# Editing a nanobody against a DUF2190 family protein

The target is a DUF2190 family protein from Pseudomonadaceae, and the sequence used here may be just one domain of it. The binding site combines loop residues, including a stretch of mixed hydrophobic and charged side chains, with parts of neighboring strands. The binder is a 122-residue nanobody.

Target sequence: MSAQASKTREGEVLPIVSPGASRGKSALIQGTAFTSDVIQGEALYIFCQSLIHLAEGNTVSDTDAPIDARGGCYLNANRGRQVSVKLLAGEEPATVWIHEVR

Starting nanobody: QVQLQESGGGLVQAGGSLRLSCAAAGRIPSNALVGWFRQAPGKEREFVGTMLVRDGKTYYADSVKGRFIISRDNAKNTVYLQMNSLKPEDTAVYYCAAIWVDRRRGELLIYWGQGTQVTVSS

This is the structural model for those sequences.
Amino acid sequence: MSAQASKTREGEVLPIVSPGASRGKSALIQGTAFTSDVIQGEALYIFCQSLIHLAEGNTVSDTDAPIDARGGCYLNANRGRQVSVKLLAGEEPATVWIHEVR
Amino acid sequence: QVQLQESGGGLVQAGGSLRLSCAAAGRIPSNALVGWFRQAPGKEREFVGTMLVRDGKTYYADSVKGRFIISRDNAKNTVYLQMNSLKPEDTAVYYCAAIWVDRRRGELLIYWGQGTQVTVSS
């Protein structure tokens, strides 16, 4: 478990602290999935204006965990893997950003 | 640290209605999604619907939209699933889940209840 990140408030967009390489940016629409580039590090920062389903790997479906990344979220990640996202049903189209955290 | 208990399952005729309850114990943060999944025999677990704790906004799978309604009672720490116009294909074990990313640890946390059986007969 990494050291505690400081000063994160629930519901706020997290500033990208020490931004790493982008692992994906996509304009999501209902019914489509987006898969990140291969992860090179240990953590991702994910931001999307709409709620999303998220899964590790190259597929995602409505069976995968819904998350709120509208305030940005820091998520532990596995090197060599990918994450996939899609909108929750009923959410408006939105762009997702996926970056490594240095 | 979070415990979820479903109740309200049972046998119902097609076209009928049933209301499930999910009582929560423990702290659930405002970025959590509390909702329902289901699993029929021989099938993968399926997302049914969820509610964002912060604002109470609800989200539904297409297969249940317009028939199922999620609501809550904050005083009782309980989320409900009102299931209307039930069909035999709605037969499944229904699970309550509370899901969020722990922002300090970057950990996806998923808490499941034990499940409650819903059977819809022809």

Residues are numbered sequentially along each chain, not by an antibody scheme. All structures and outcomes here are computed, with each effect drawn from a comparison of predicted interfaces rather than from an experiment.

At the start, the binder's CDR1 rests on target L51, P66 and I67, while CDR2 reaches D68, L88 and E91. CDR3 runs from target A65 across to N76, and framework residues F37 and F47 add contacts of their own. Each design makes one edit to the template, meaning the best design so far.

## L52T

Binder L52, in CDR2, packs against target D68. Against the target, the L52T form is predicted to perform worse than the template.

The smaller, polar threonine only grazes D68 and R70. Binder D55 gains a salt bridge to R70, but F37 loses target T63 and I99 loses A65. The effects seem to spread across the interface, with no single clear cause for the drop.

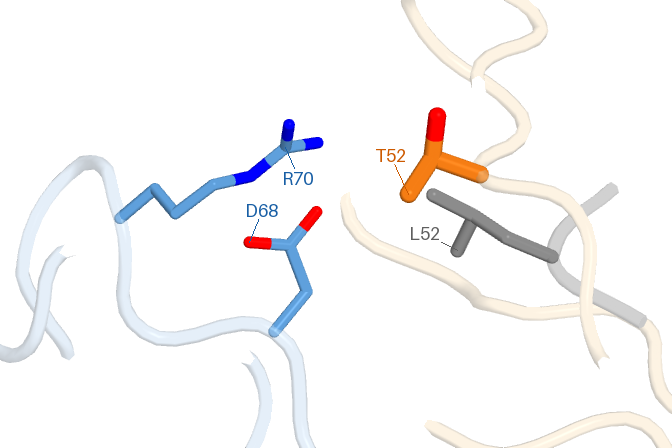
L52T beside target D68 and R70, with the old side chain in gray, the new one in orange and target residues in blue. Here and below, any dashes link polar atoms that lie close in one sampled model; only those that persist from model to model count as bonds in the text.

## L52F

The same leucine, lying against D68, now becomes an aromatic residue. With the template as the baseline, L52F sharply lowers predicted affinity.

No reliable binding pose emerges. A rigid phenyl ring may be too bulky for this spot beside a charged target loop.

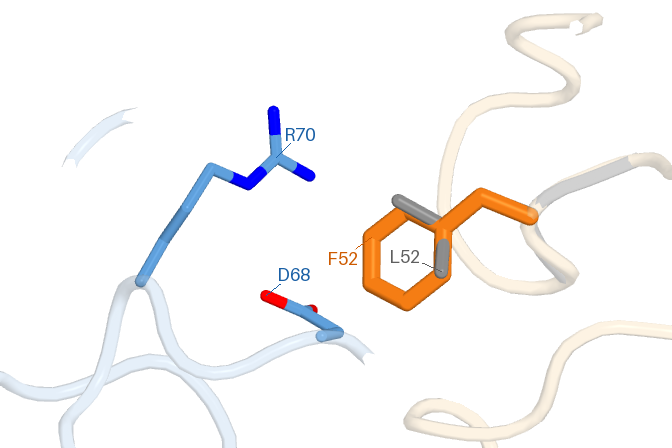
L52F laid onto the earlier design's pose, near target D68 and R70.

## S30T

Binder S30, in CDR1, has no consistent contact with the target. With S30T, the binder is expected to bind about as before.

Threonine makes no lasting contact either. It keeps the hydroxyl and adds only a methyl group, which there is apparently room for. The template keeps serine.

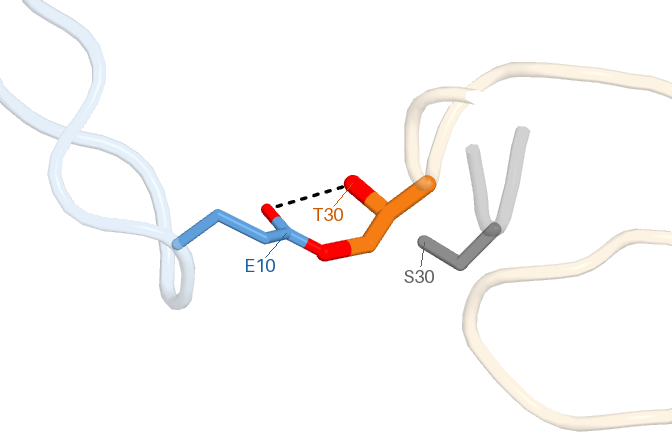
S30T shown with target E10.

## L33V

Binder L33, also in CDR1, sits on a hydrophobic patch formed by target L51, P66 and I67. Predicted binding after L33V is greatly reduced.

The complex no longer settles into a convincing arrangement. Valine is hydrophobic too, but it is shorter and probably cannot span the patch as leucine does.

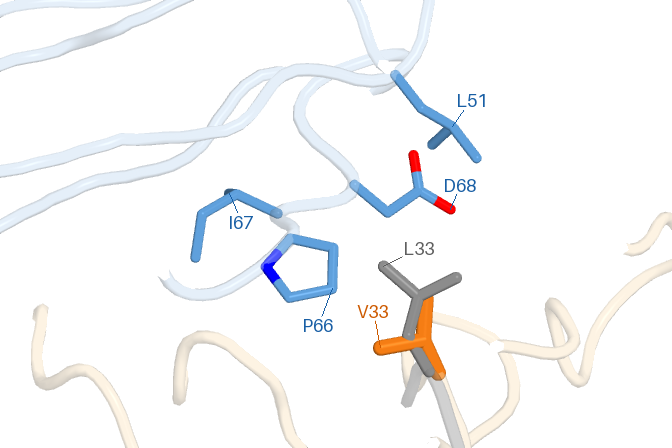
L33V with target L51, P66, I67 and D68.

## L52V

This edit puts a smaller hydrophobic residue in place of CDR2's L52, which leans on target D68. Taken on its own, L52V appears to disfavor binding in the prediction.

Its placement on the target is uncertain. Valine and threonine both branch right next to the backbone, so that shape, more than polarity, may be what suits this position poorly.

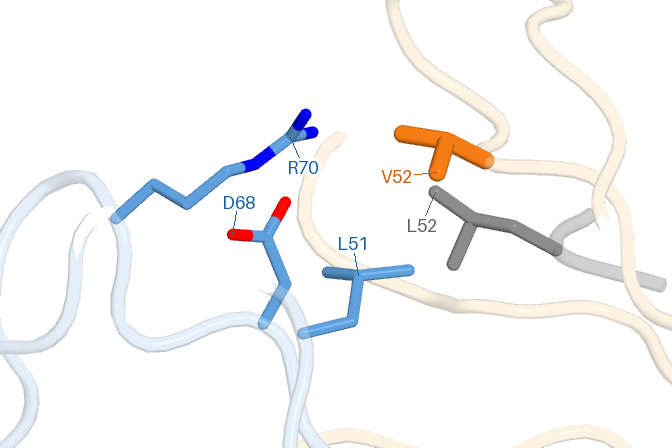
L52V with target L51, D68 and R70.

## R54K

Binder R54, in CDR2, forms a salt bridge with target D68 but also lies near the like-charged R70. The R54K form is predicted to perform on a par with the template.

Lysine keeps the salt bridge and no longer sits close to R70, with no net benefit. Either positive side chain seems able to serve D68, and arginine stays.

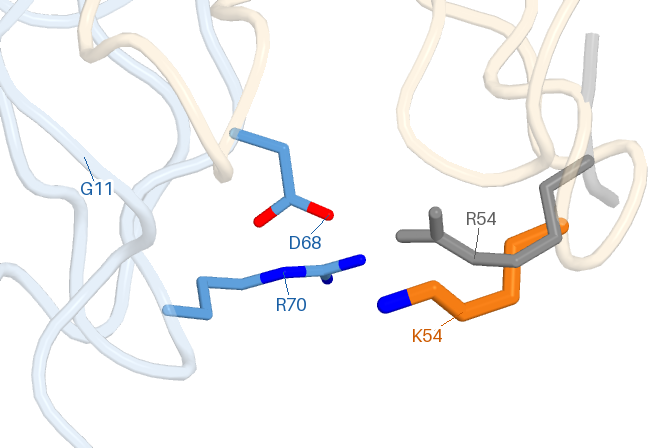
R54K with target G11, D68 and R70.

## S30Y

Binder S30, which has no regular partner on the target, is now swapped for tyrosine. Relative to the template, S30Y lowers predicted affinity.

There is no dependable pose to inspect. Since threonine is tolerated, the ring's size is a plausible cause: even a position with little contact can be short of space.

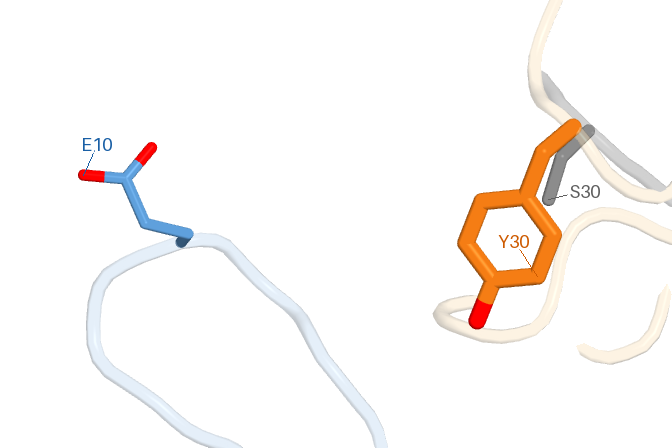
S30Y shown with target E10.

## N31I

Binder N31, in CDR1, only brushes target D68. With N31I, the binder is expected to bind far less avidly.

The prediction finds no clear way to dock it, and such a light contact hardly explains so large an effect. Asparagine may help shape CDR1, or a greasy isoleucine may be unwelcome near the acidic D68.

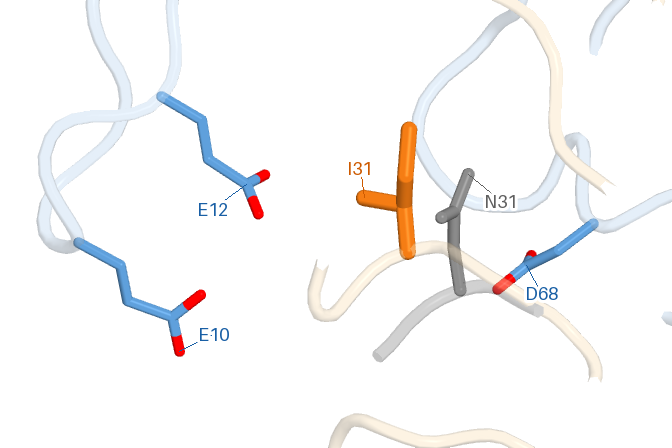
N31I with target E10, E12 and D68.

## I99L

Binder I99, in CDR3, packs against target A65 and P66. After I99L, predicted binding falls steeply.

No trustworthy pose remains. Leucine has the same atoms as isoleucine with the branch moved outward, which suggests that exact shape matters here, either against the target or within the nanobody.

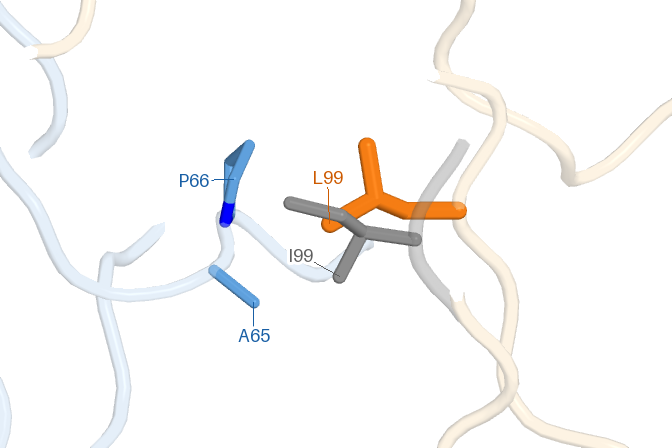
I99L with target A65 and P66.

## I99P

The same isoleucine, resting on A65 and P66, becomes proline. On its own, I99P appears to strongly disfavor binding in the prediction.

Again the binding geometry is unresolved. Proline changes the side chain's shape and also removes a backbone NH, which could disturb the base of CDR3.

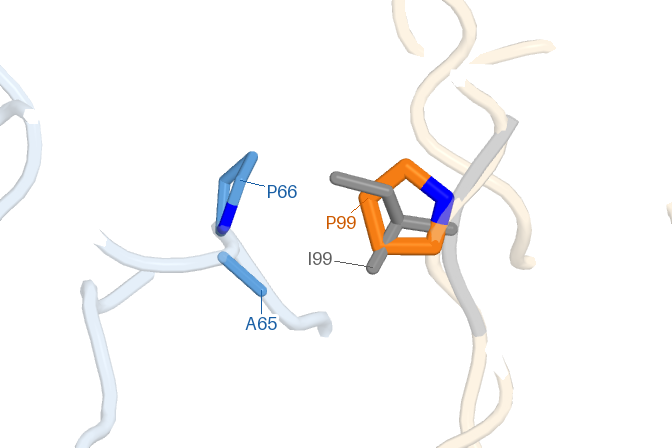
I99P with target A65 and P66.

## G106Y

Binder G106, in CDR3, makes a backbone-to-backbone hydrogen bond with target N76. The G106Y form is predicted to perform better than the template.

Tyrosine keeps that bond and packs against target Y74, L75 and N76, although binder V101 loses its contact with C73. The ring likely covers strand surface that glycine leaves bare. G106Y joins the template.

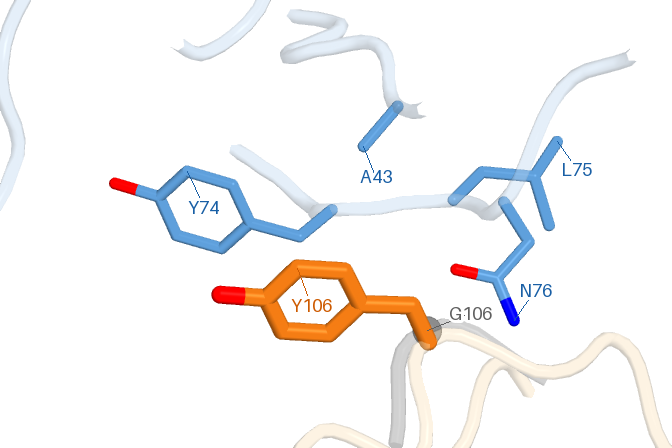
G106Y with target A43, Y74, L75 and N76.

## L52P

Binder L52, the CDR2 leucine against target D68, is changed to proline. Compared with the template, now carrying Y106, L52P raises predicted affinity.

Proline makes only glancing contact with target L51, D68 and R70. Binder V101 regains C73, while I99 loses A65. Threonine also has little direct contact yet fares worse, so the gain may come from proline holding CDR2 in a helpful conformation. L52P is carried forward.

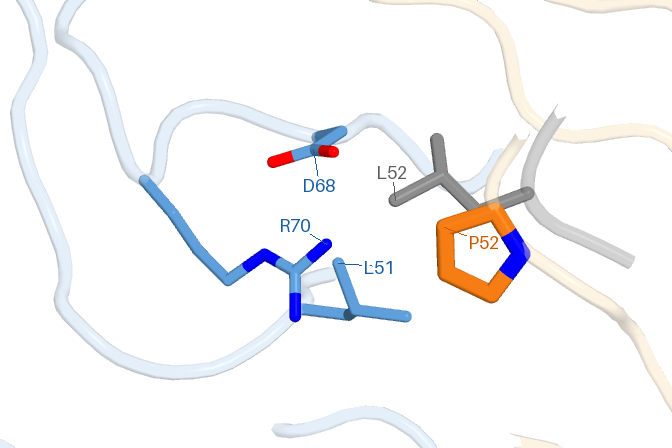
L52P with target L51, D68 and R70.

## R105Y

Binder R105, in CDR3, makes a backbone hydrogen bond with target N76. With R105Y, the binder is expected to bind much as before.

The bond survives the exchange of a charged side chain for an aromatic one, so the side chain probably contributes little. The template retains arginine.

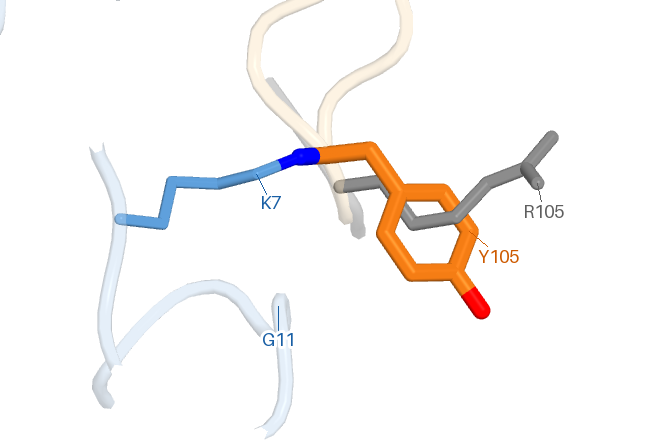
R105Y near target K7 and G11, with the old binder laid onto the new pose.

## E107W

Binder E107, in CDR3, lightly touches target L75 and N76. Predicted binding after E107W is much reduced.

Tryptophan packs against the target's N-terminal A3, Q4, A5 and S6. Meanwhile binder Y59 loses L88, and binder V101 loses I67 and C73. The new contacts seem to come at the expense of the established hydrophobic fit.

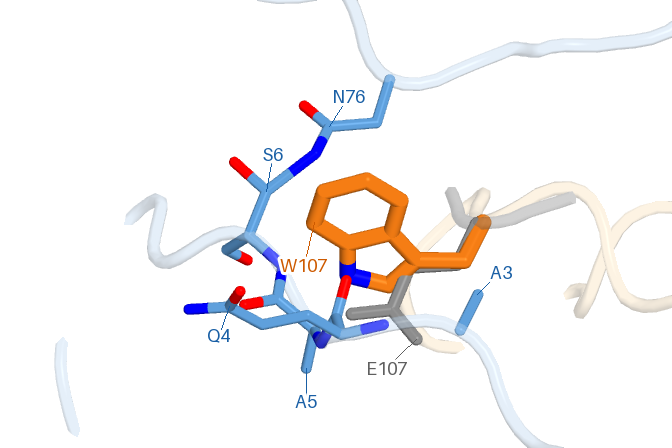
E107W with target A3, Q4, A5, S6 and N76, with the old binder laid onto the new pose.

## T50F

Binder T50, in CDR2, just reaches target L88. Taken alone, T50F is predicted to disfavor binding.

Phenylalanine finds target P66, but binder Y59 loses L88 and binder V101 loses C73. The ring may act as a wedge, pushing other contacts apart.

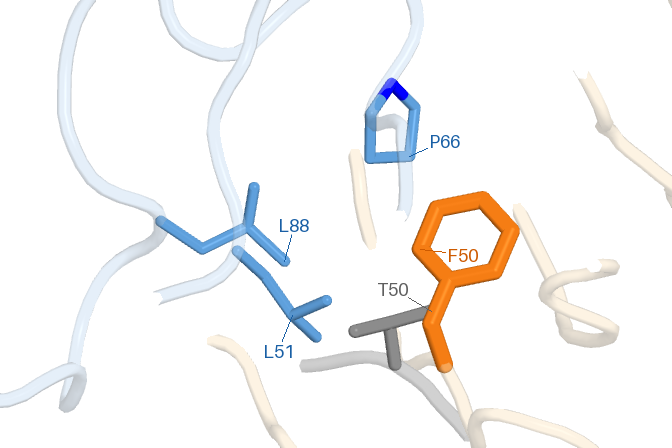
T50F with target L51, P66 and L88.

## Y106W

In the current template, CDR3's Y106 packs against target A43, Y74, L75 and N76 and keeps its backbone bond to N76. The Y106W form is predicted to outperform the template.

Tryptophan preserves the bond and packs on target V17, A43, Y74, L75 and V101. Its larger ring system probably covers this hydrophobic surface more fully. W106 enters the template.

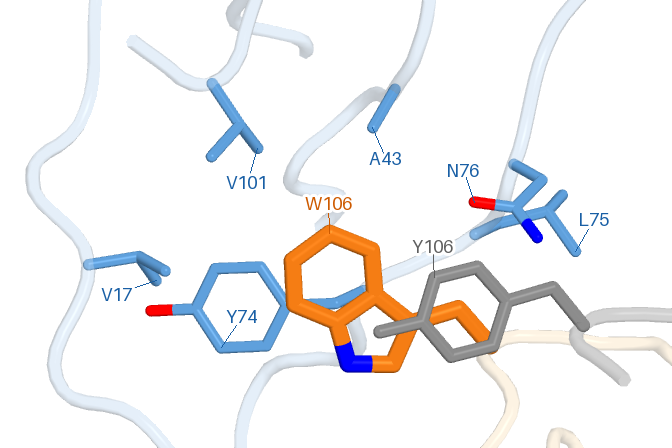
Y106W with target V17, A43, Y74, L75, N76 and V101.

## L108E

Binder L108, in CDR3, skims target A65, I67 and L75 in this template. Against that baseline, L108E lowers predicted affinity.

Glutamate skims the same residues and P66. Binder E44 gains a hydrogen bond to target T63 and I99 regains A65, but these apparently do not offset the cost of putting a charge beside nonpolar surface. Leucine stays.

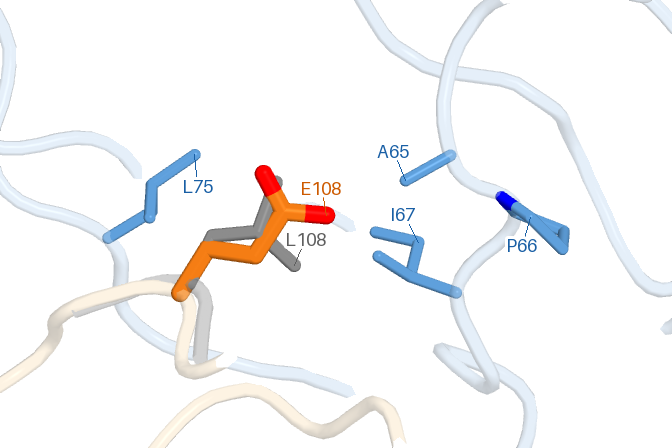
L108E with target A65, P66, I67 and L75.

## The final design

The best design overall carries L52P and G106W, the latter reached by way of tyrosine. Its predicted binding is far better than the starting nanobody's, and its interface is modelled with confidence.

Final nanobody: QVQLQESGGGLVQAGGSLRLSCAAAGRIPSNALVGWFRQAPGKEREFVGTMPVRDGKTYYADSVKGRFIISRDNAKNTVYLQMNSLKPEDTAVYYCAAIWVDRRRWELLIYWGQGTQVTVSS

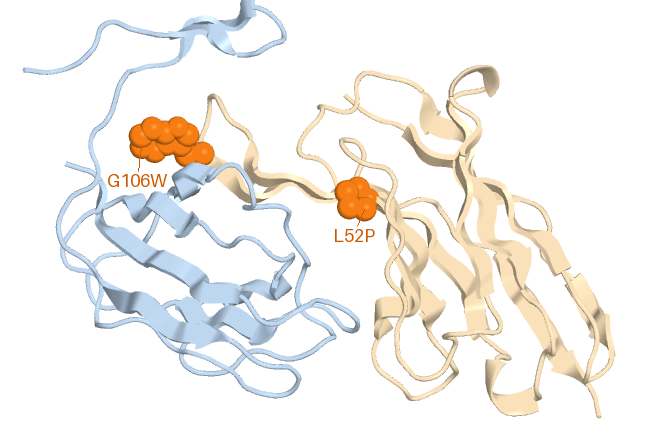
The whole final complex, with the target in pale blue, the binder in pale orange and the side chains that differ from the start as orange spheres.

## What this target wants

The predictions favor a large aromatic residue at binder position 106, with tryptophan the best tried, covering the hydrophobic surface around target Y74 and L75. Backbone hydrogen bonds from positions 105 and 106 hold CDR3 against target N76.

They also favor closely fitted aliphatic side chains around target P66 and I67: leucine at binder position 33 and isoleucine at 99, where even conservative swaps are predicted to be costly. Binder V101, F37, F47 and Y59 supply further packing in the final model, though none is edited here.

In CDR2, proline is preferred at 52, and either arginine or lysine at 54 pairs with target D68. The final model also has salt bridges from binder D55 to target R70 and from binder R103 to target E10, which accepts a hydrogen bond from binder S30 as well.

The predictions argue against bulky rings at binder positions 30, 50, 52 and 107, threonine or valine at 52, isoleucine at 31 and a negative charge at 108. Extra bulk appears to pay off where it fills open hydrophobic surface and leaves the surrounding fit largely intact.